Mutating a minibinder against a bacterial abasic site processing protein

The starting design is a 79-residue, three-helix minibinder aimed at a bacterial abasic site processing protein, possibly just one domain of it.

Target: MCFTVSVEKKAKEAIREYLQSHAGVQMPLTFEEDHYLVSGFAHPRLPVIRQGAITLSEWGLIPSFAVEERAAELQKMTLNARADTIYEKPSYKQSIVSQRCVLVVDGFFEWRHENGKKHPYYIYPADETVFYMGCIYNSWVNKLTGEVRDTFSIITTDANPLMAYIHNSKKRMPLILRHDDLAAWIDPATKRSSVEQLMRPYPEEAMRAHAISSDAGNPRINRNRPEIKHPVGK

Starting binder: DEIKIDIYLLYFALELIDDDMSEEQIKFIAKMIKRIRKRNRESEDDDDDSDDRRKLRKLIRKLLKRVSKILKRIQRRQQ

The predicted pose of the binder on its target:
Amino acid sequence: MCFTVSVEKKAKEAIREYLQSHAGVQMPLTFEEDHYLVSGFAHPRLPVIRQGAITLSEWGLIPSFAVEERAAELQKMTLNARADTIYEKPSYKQSIVSQRCVLVVDGFFEWRHENGKKHPYYIYPADETVFYMGCIYNSWVNKLTGEVRDTFSIITTDANPLMAYIHNSKKRMPLILRHDDLAAWIDPATKRSSVEQLMRPYPEEAMRAHAISSDAGNPRINRNRPEIKHPVGK
Amino acid sequence: DEIKIDIYLLYFALELIDDDMSEEQIKFIAKMIKRIRKRNRESEDDDDDSDDRRKLRKLIRKLLKRVSKILKRIQRRQQ
Repeated sequence: MCFTVSVEKKAKEAIREYLQSHAGVQMPLTFEEDHYLVSGFAHPRLPVIRQGAITLSEWGLIPSFAVEERAAELQKMTLNARADTIYEKPSYKQSIVSQRCVLVVDGFFEWRHENGKKHPYYIYPADETVFYMGCIYNSWVNKLTGEVRDTFSIITTDANPLMAYIHNSKKRMPLILRHDDLAAWIDPATKRSSVEQLMRPYPEEAMRAHAISSDAGNPRINRNRPEIKHPVGK
Repeated sequence: DEIKIDIYLLYFALELIDDDMSEEQIKFIAKMIKRIRKRNRESEDDDDDSDDRRKLRKLIRKLLKRVSKILKRIQRRQQ
């Protein structure tokens, strides 16, 4: 599953361009961080595009009925939501109806299993722009304090042939949207049949990948460096 | 009411668990189940065989079966 992304120069440029072309969209004042590599298990706050706003949201969706004592434990289990069951899952079914959003990333990371070892790859757009990841969101209210936490989950699909080769253990990939489909995706009024048609595997021809250092899998070092995405070995 | 919170957490883990979960996520669920079992074993002397305790045991049984199945698949893929 997709648990590790890169959100830095190209993602931030794409977000700025989105703001310039969409009047009245509000954005958080303080997103300047570069995430060359960031894990969803850290529950990072990342900018997501939703109808009329860009919000700084935690990775790990908290459903509205979650009790405060268990919110953190639920977030560990909600980093991804499968497209084929998303309308059935109590944690996701309300969000997929009208609370869709987009995470803009430079690329993402995935591991190939081979001979008992894991080999990390960096995956990025073939045209060297950004990926627009299809997500769902929820604004969870702490009933004890009144605090509002914006949260999201990345939707996953079946893998295309490239991602089936790379992510051979699970053969899954993030939902990646075409630029022309973004407006329909984030619009709360888009009906279910149209939403379902957008949740399809992204074409492998639009993606590139290369092997990277095994350091990408080592949480004991600083992986948030440009070098983490550099190709290795050939 | 701690038992109701535990039932709630087990219910959500059971609805969210699938074959695509990572080894880290599955091990996390397994540890969560162990903590809940320990907490409820420590209170069993209170002579409370309520509907909540029966529901809790049923959820634990179902969730452990799913965890075991997924862990076996993960182990086979790594060999």

Binder helix 1 lies along the target's Phe65, Arg70, Leu74 and Met77. The following loop brings the binder's Asp20 to the target's Arg82 and Arg172, and helix 2 covers the target's Phe41, Glu73 and Lys76. All structures here are predictions, and every binding verdict is computed from their interfaces rather than measured. Each step mutates the best binder so far, called the parent.

1. Ile5 to Ala, in helix 1, is expected to enhance affinity. Isoleucine rests against the target's Glu69 and Arg70, whereas alanine reaches only Arg70. The binder's Tyr8 also loses its contacts with the target's Phe65 and Ala66, so the contacts offer no clear explanation for the gain. This becomes the parent.

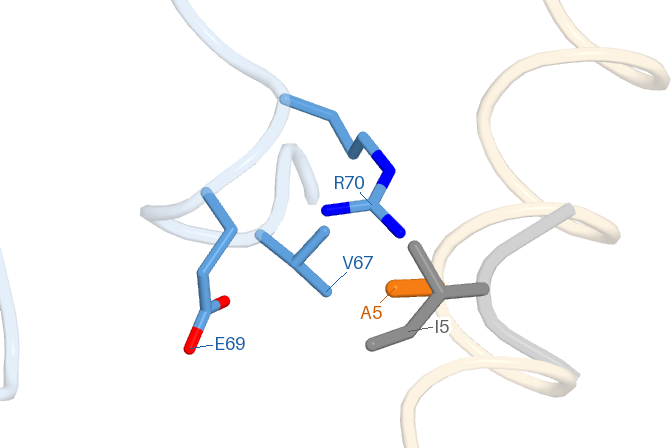
Ile5 to Ala near Val67, Glu69 and Arg70, with the old side chain gray, the new one orange and target residues blue. The close-ups each come from a single predicted structure, whose polar contacts are dashed; the description keeps to bonds found in a majority of the models.

2. With Glu15 to Arg in helix 1, plus Phe28 to Leu and Arg39 to Lys in helix 2, the binder is much less likely to bind, by the model. Arg15 keeps the contacts with target Lys89 and Pro90, but a positive charge beside that lysine may be unwelcome. Leu28 trades target Glu73 for Phe41, and Lys39 remains near the like-charged target Arg70. The parent stays.

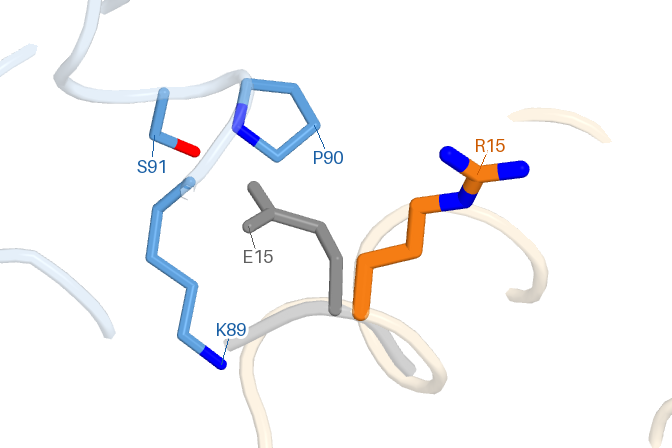
Glu15 to Arg beside target Lys89, Pro90 and Ser91.

3. Leu16 to Phe, Phe28 to Tyr and Arg77 to Ala, one in each helix, are expected to reduce affinity. Phe16 extends from target Tyr92 to Met77, Thr78 and Ser91, and Tyr28 adds a hydrogen bond to the target's Glu73 backbone. Ala77 gives up both a hydrogen bond to target Ser169 and a possible repulsion from Lys170. The added contacts bring no net benefit, and nothing is kept.

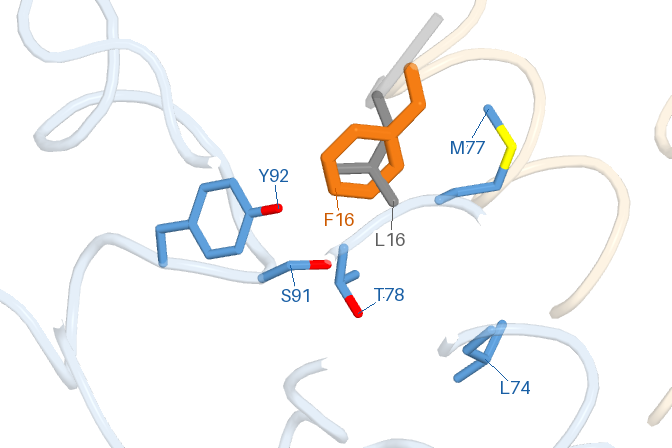
Leu16 to Phe among target Leu74, Met77, Thr78, Ser91 and Tyr92.

4. Asp20 to Asn, in the loop, is expected to reduce affinity sharply. Aspartate forms salt bridges with the target's Arg82 and Arg172. Asparagine, similar in size but neutral, loses both and merely lies against Lys170 and Arg172. Since this is the only mutation, the lost charge is the likely cause. Asp20 stays.

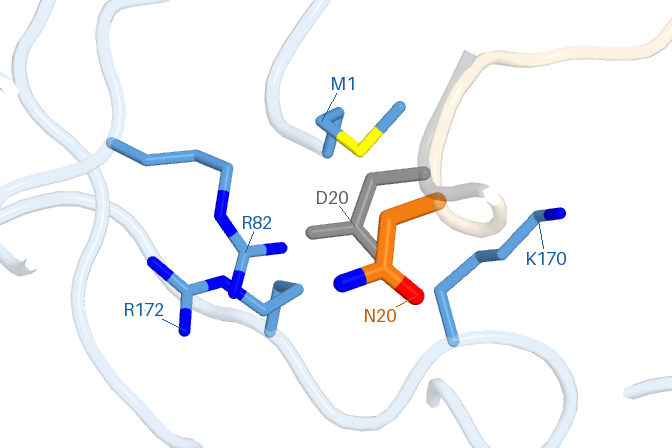
Asp20 to Asn near target Met1, Arg82, Lys170 and Arg172.

5. Combining Leu16 to Phe with Glu24 to Gln and Arg35 to Lys, the latter two in helix 2, makes binding less likely, by the model. Phe16 touches target Lys89 as well as Tyr92, Gln24 stays on target Phe41, and Lys35 loses the salt bridge to target Glu73. Phe16 is shared with step 3, so its bulk is a suspect, though an unproven one. The parent is unchanged.

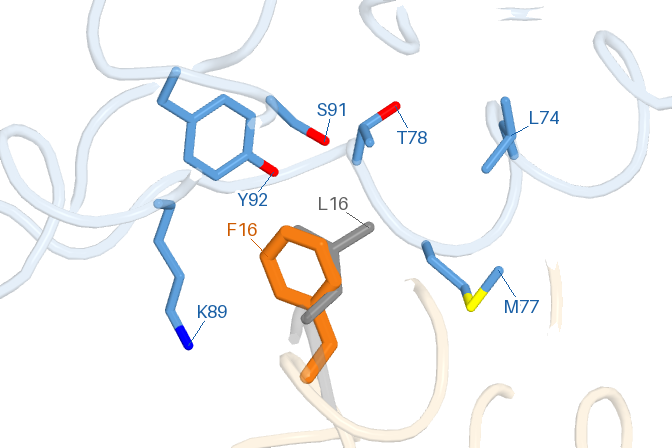
Leu16 to Phe with target Met77, Lys89, Tyr92 and their neighbours.

6. Leu9 to Ala in helix 1, together with Glu15 to Arg and Phe28 to Tyr, is expected to reduce affinity greatly. No reliable pose emerges, so the new contacts are unknown. In the parent, Leu9 fits against target Arg70 and Glu73, and shortening it could leave a gap, but the other mutations may matter as much. All are dropped.

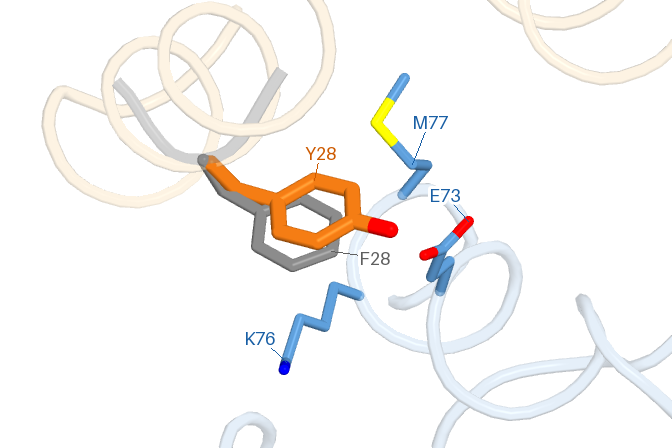
Phe28 to Tyr by target Glu73, Lys76 and Met77.

7. After Ala5 to Glu and Ala13 to Ile, both in helix 1, the model finds binding far less likely. Despite its opposite charge, Glu5 only grazes target Arg70, and the binder's Glu2 loses its salt bridge to that arginine. Ile13 meets target Met77 just as alanine does. Larger side chains may disturb how the helix sits, and both alanines stay.

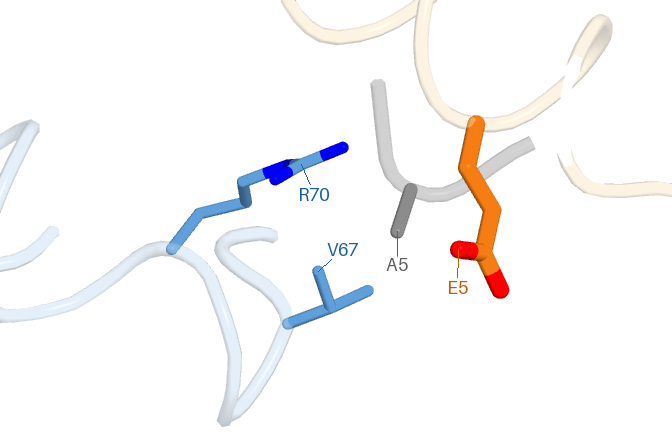
Ala5 to Glu near target Val67 and Arg70.

8. Tyr8 to Met and Phe12 to Val in helix 1, with Ile26 to Leu in helix 2, are expected to enhance affinity. Where tyrosine touches only target Val67, flexible methionine reaches Phe65, Ala66 and Arg70. Val12 keeps target Phe65 and Leu74 while exchanging Pro90 for Met77. Position 26 has no lasting target contact either way. Slimmer nonpolar side chains may fit this greasy patch better, though the credit cannot be divided. All three carry forward.

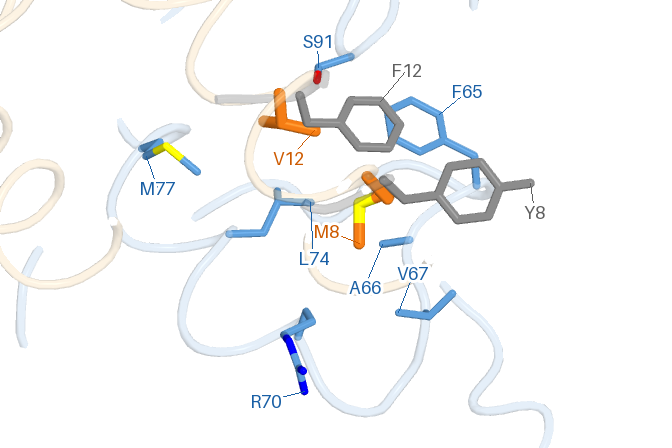
Phe12 to Val and Tyr8 to Met near target Phe65, Ala66, Arg70, Leu74 and Met77.

9. Met21 to Phe in the loop and Glu24 to Ile in helix 2 make the binder more likely to bind, by the model. Phe21 keeps the backbone hydrogen bond to target Lys170 and adds packing against Met1 and Met77. Ile24 gives target Phe41 a nonpolar neighbour in place of an acid, and the binder's Glu23 gains a salt bridge to target Lys118. Better cover of hydrophobic surface plausibly helps. This is the new parent.

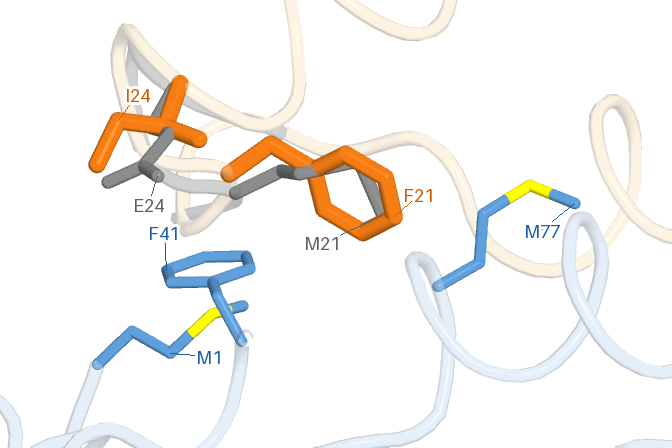
Met21 to Phe and Glu24 to Ile with target Met1, Phe41 and Met77.

10. A large reduction in affinity is expected from Gln25 to Met and Phe28 to Tyr, both in helix 2. Glutamine contacts target Met1 and Phe41 and hydrogen-bonds to the Lys76 backbone. Methionine cannot supply that bond and touches only Met77. Tyr28 shifts from target Glu73 to Met77 while keeping Lys76, and the binder's Phe21 loses Met77. Gln25 may help position this region. Neither mutation is kept.

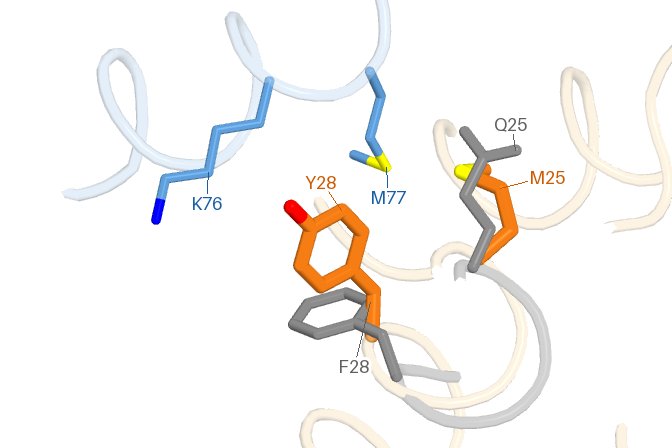
Gln25 to Met and Phe28 to Tyr near target Lys76 and Met77, with the old binder laid onto the new pose.

11. Ala13 to Gly and Arg35 to Ala leave expected affinity about the same. Gly13 hardly reaches target Met77, and Ala35 loses the salt bridge to target Glu73. Neither contact seems essential, which also makes Lys35 a weaker suspect in step 5. The parent stands.

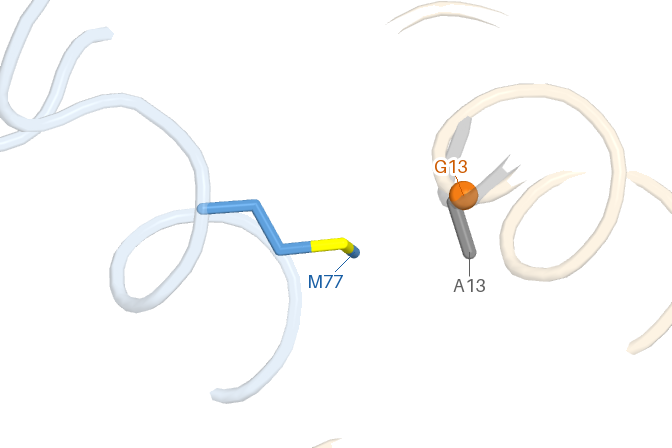
Ala13 to Gly beside target Met77.

12. With Ile33 to Val, in helix 2, the binder is about as likely to bind, by the model. Neither side chain makes steady contact with the target, so removing a methyl group plausibly matters little. Ile33 is retained.

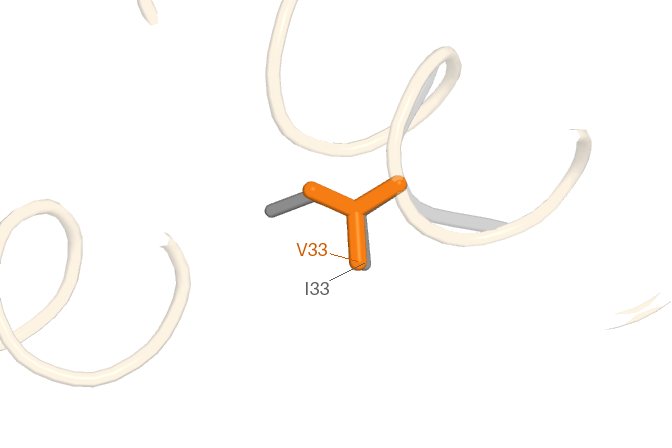
Ile33 to Val, with no target residue close enough to draw.

13. Glu15 to Asp and Lys27 to Arg are expected to have little effect on affinity. The shorter acid loses the hydrogen bonds to target Ser91 but gains a salt bridge to Lys89, perhaps an even trade. Position 27, in helix 2, has no steady target partner with either residue. The parent stays.

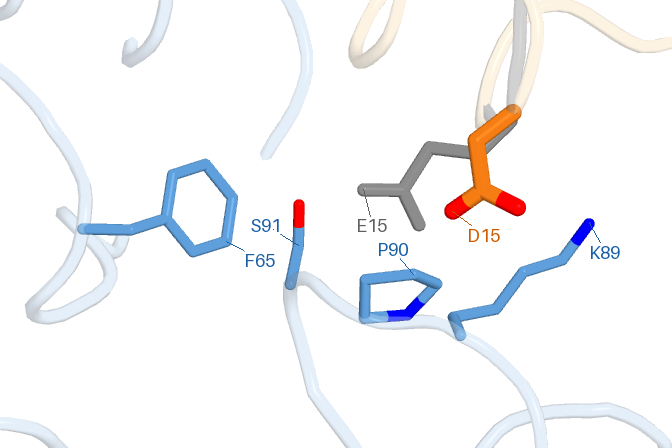
Glu15 to Asp near target Phe65, Lys89, Pro90 and Ser91.

14. Asp6 to Tyr and Val12 to Glu, both in helix 1, leave the binder far less likely to bind, by the model. Tyr6 still touches target Arg70 but cannot form the salt bridge. Glu12 loses target Met77 and puts a charge against Phe65 and Leu74, where shedding water is probably costly. The pose shifts, and the binder's Glu2 and Ala5 lose Arg70 too. Both mutations are discarded.

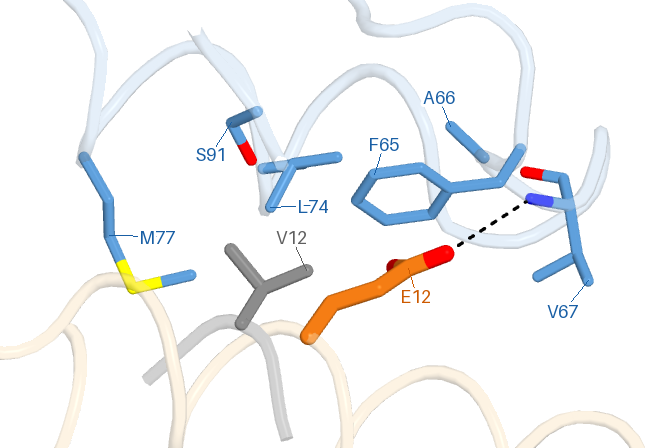
Val12 to Glu near target Phe65, Leu74 and Met77.

15. Met8 to Tyr, Glu15 to Ala and Asp20 to Glu are expected to reduce affinity substantially. Tyr8 again touches only target Val67, and Ala15 loses the hydrogen bonds to target Ser91. Glu20 keeps both arginine salt bridges and adds a hydrogen bond to target Thr156. Those bridges are thus not sufficient, and the loss may come from helix 1 or from the longer acid's fit. The parent holds.

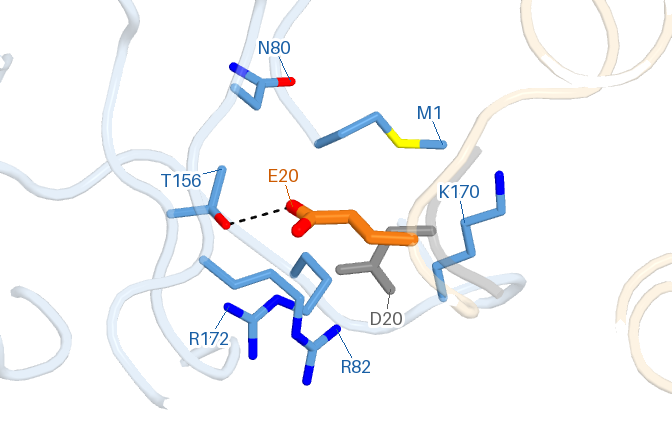
Asp20 to Glu with target Arg82, Thr156, Arg172 and their neighbours.

16. For Leu9 to Ser, Asp20 to Tyr and Arg35 to Phe, the model rates binding as much less likely. It finds no dependable pose. The mutations remove the leucine that meets target Arg70, Glu73 and Leu74, along with the charges that pair with Arg82, Arg172 and Glu73. Given step 4, losing the acid at position 20 could account for much of this. None is kept.

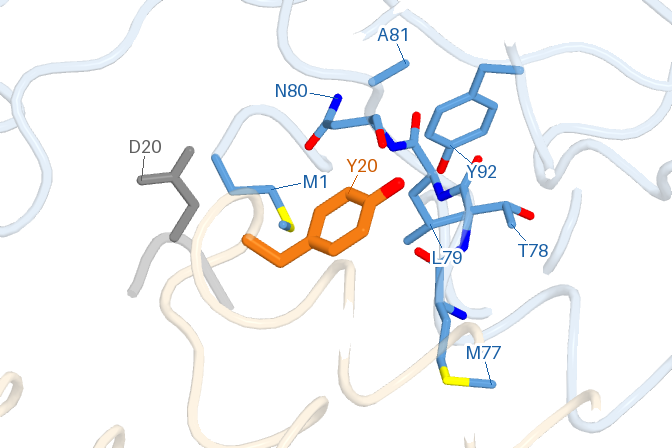
Asp20 to Tyr near target Met1, Met77, Asn80 and Tyr92, with the variant laid onto the earlier design's pose.

The best design overall comes from step 9 and carries Ile5 to Ala, Tyr8 to Met, Phe12 to Val, Met21 to Phe, Glu24 to Ile and Ile26 to Leu. Its interface is confidently predicted, and by the model it is far more likely to bind than the starting design.

Final binder: DEIKADIMLLYVALELIDDDFSEIQLKFIAKMIKRIRKRNRESEDDDDDSDDRRKLRKLIRKLLKRVSKILKRIQRRQQ

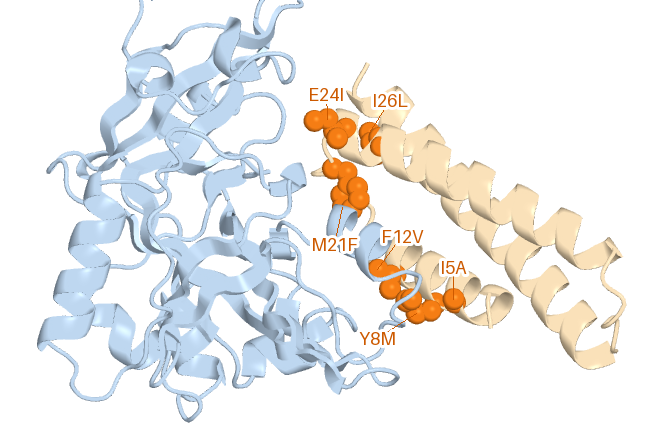
The final complex, target pale blue and binder pale orange, with side chains that differ from the start as orange spheres.

Against this target, the predictions favor a nonpolar face supported by well-placed acids. On helix 1, that means a small Ala5 and nonaromatic Met8, Leu9, Val12 and Leu16 along the target's Phe65, Arg70, Leu74, Met77 and Tyr92. The binder's Phe21, Ile24 and Phe28 cover the target's Met1, Met77, Phe41 and Lys76, with Gln25 bonding to the target backbone.

The clearest single preference is the binder's Asp20, facing target Arg82 and Arg172. The predictions also favor an acid at binder position 15, near target Lys89 and Ser91, and at position 6, near target Arg70. Binder positions 27, 33 and 35 appear tolerant of the changes tried in steps 11 to 13.

Above all, the predictions argue against neutralizing position 20. More tentatively, since these mutations come only in groups, they disfavor charge at 12, arginine at 15, shrinking Leu9, enlarging positions 5, 13 or 16, and replacing Gln25 or Phe28.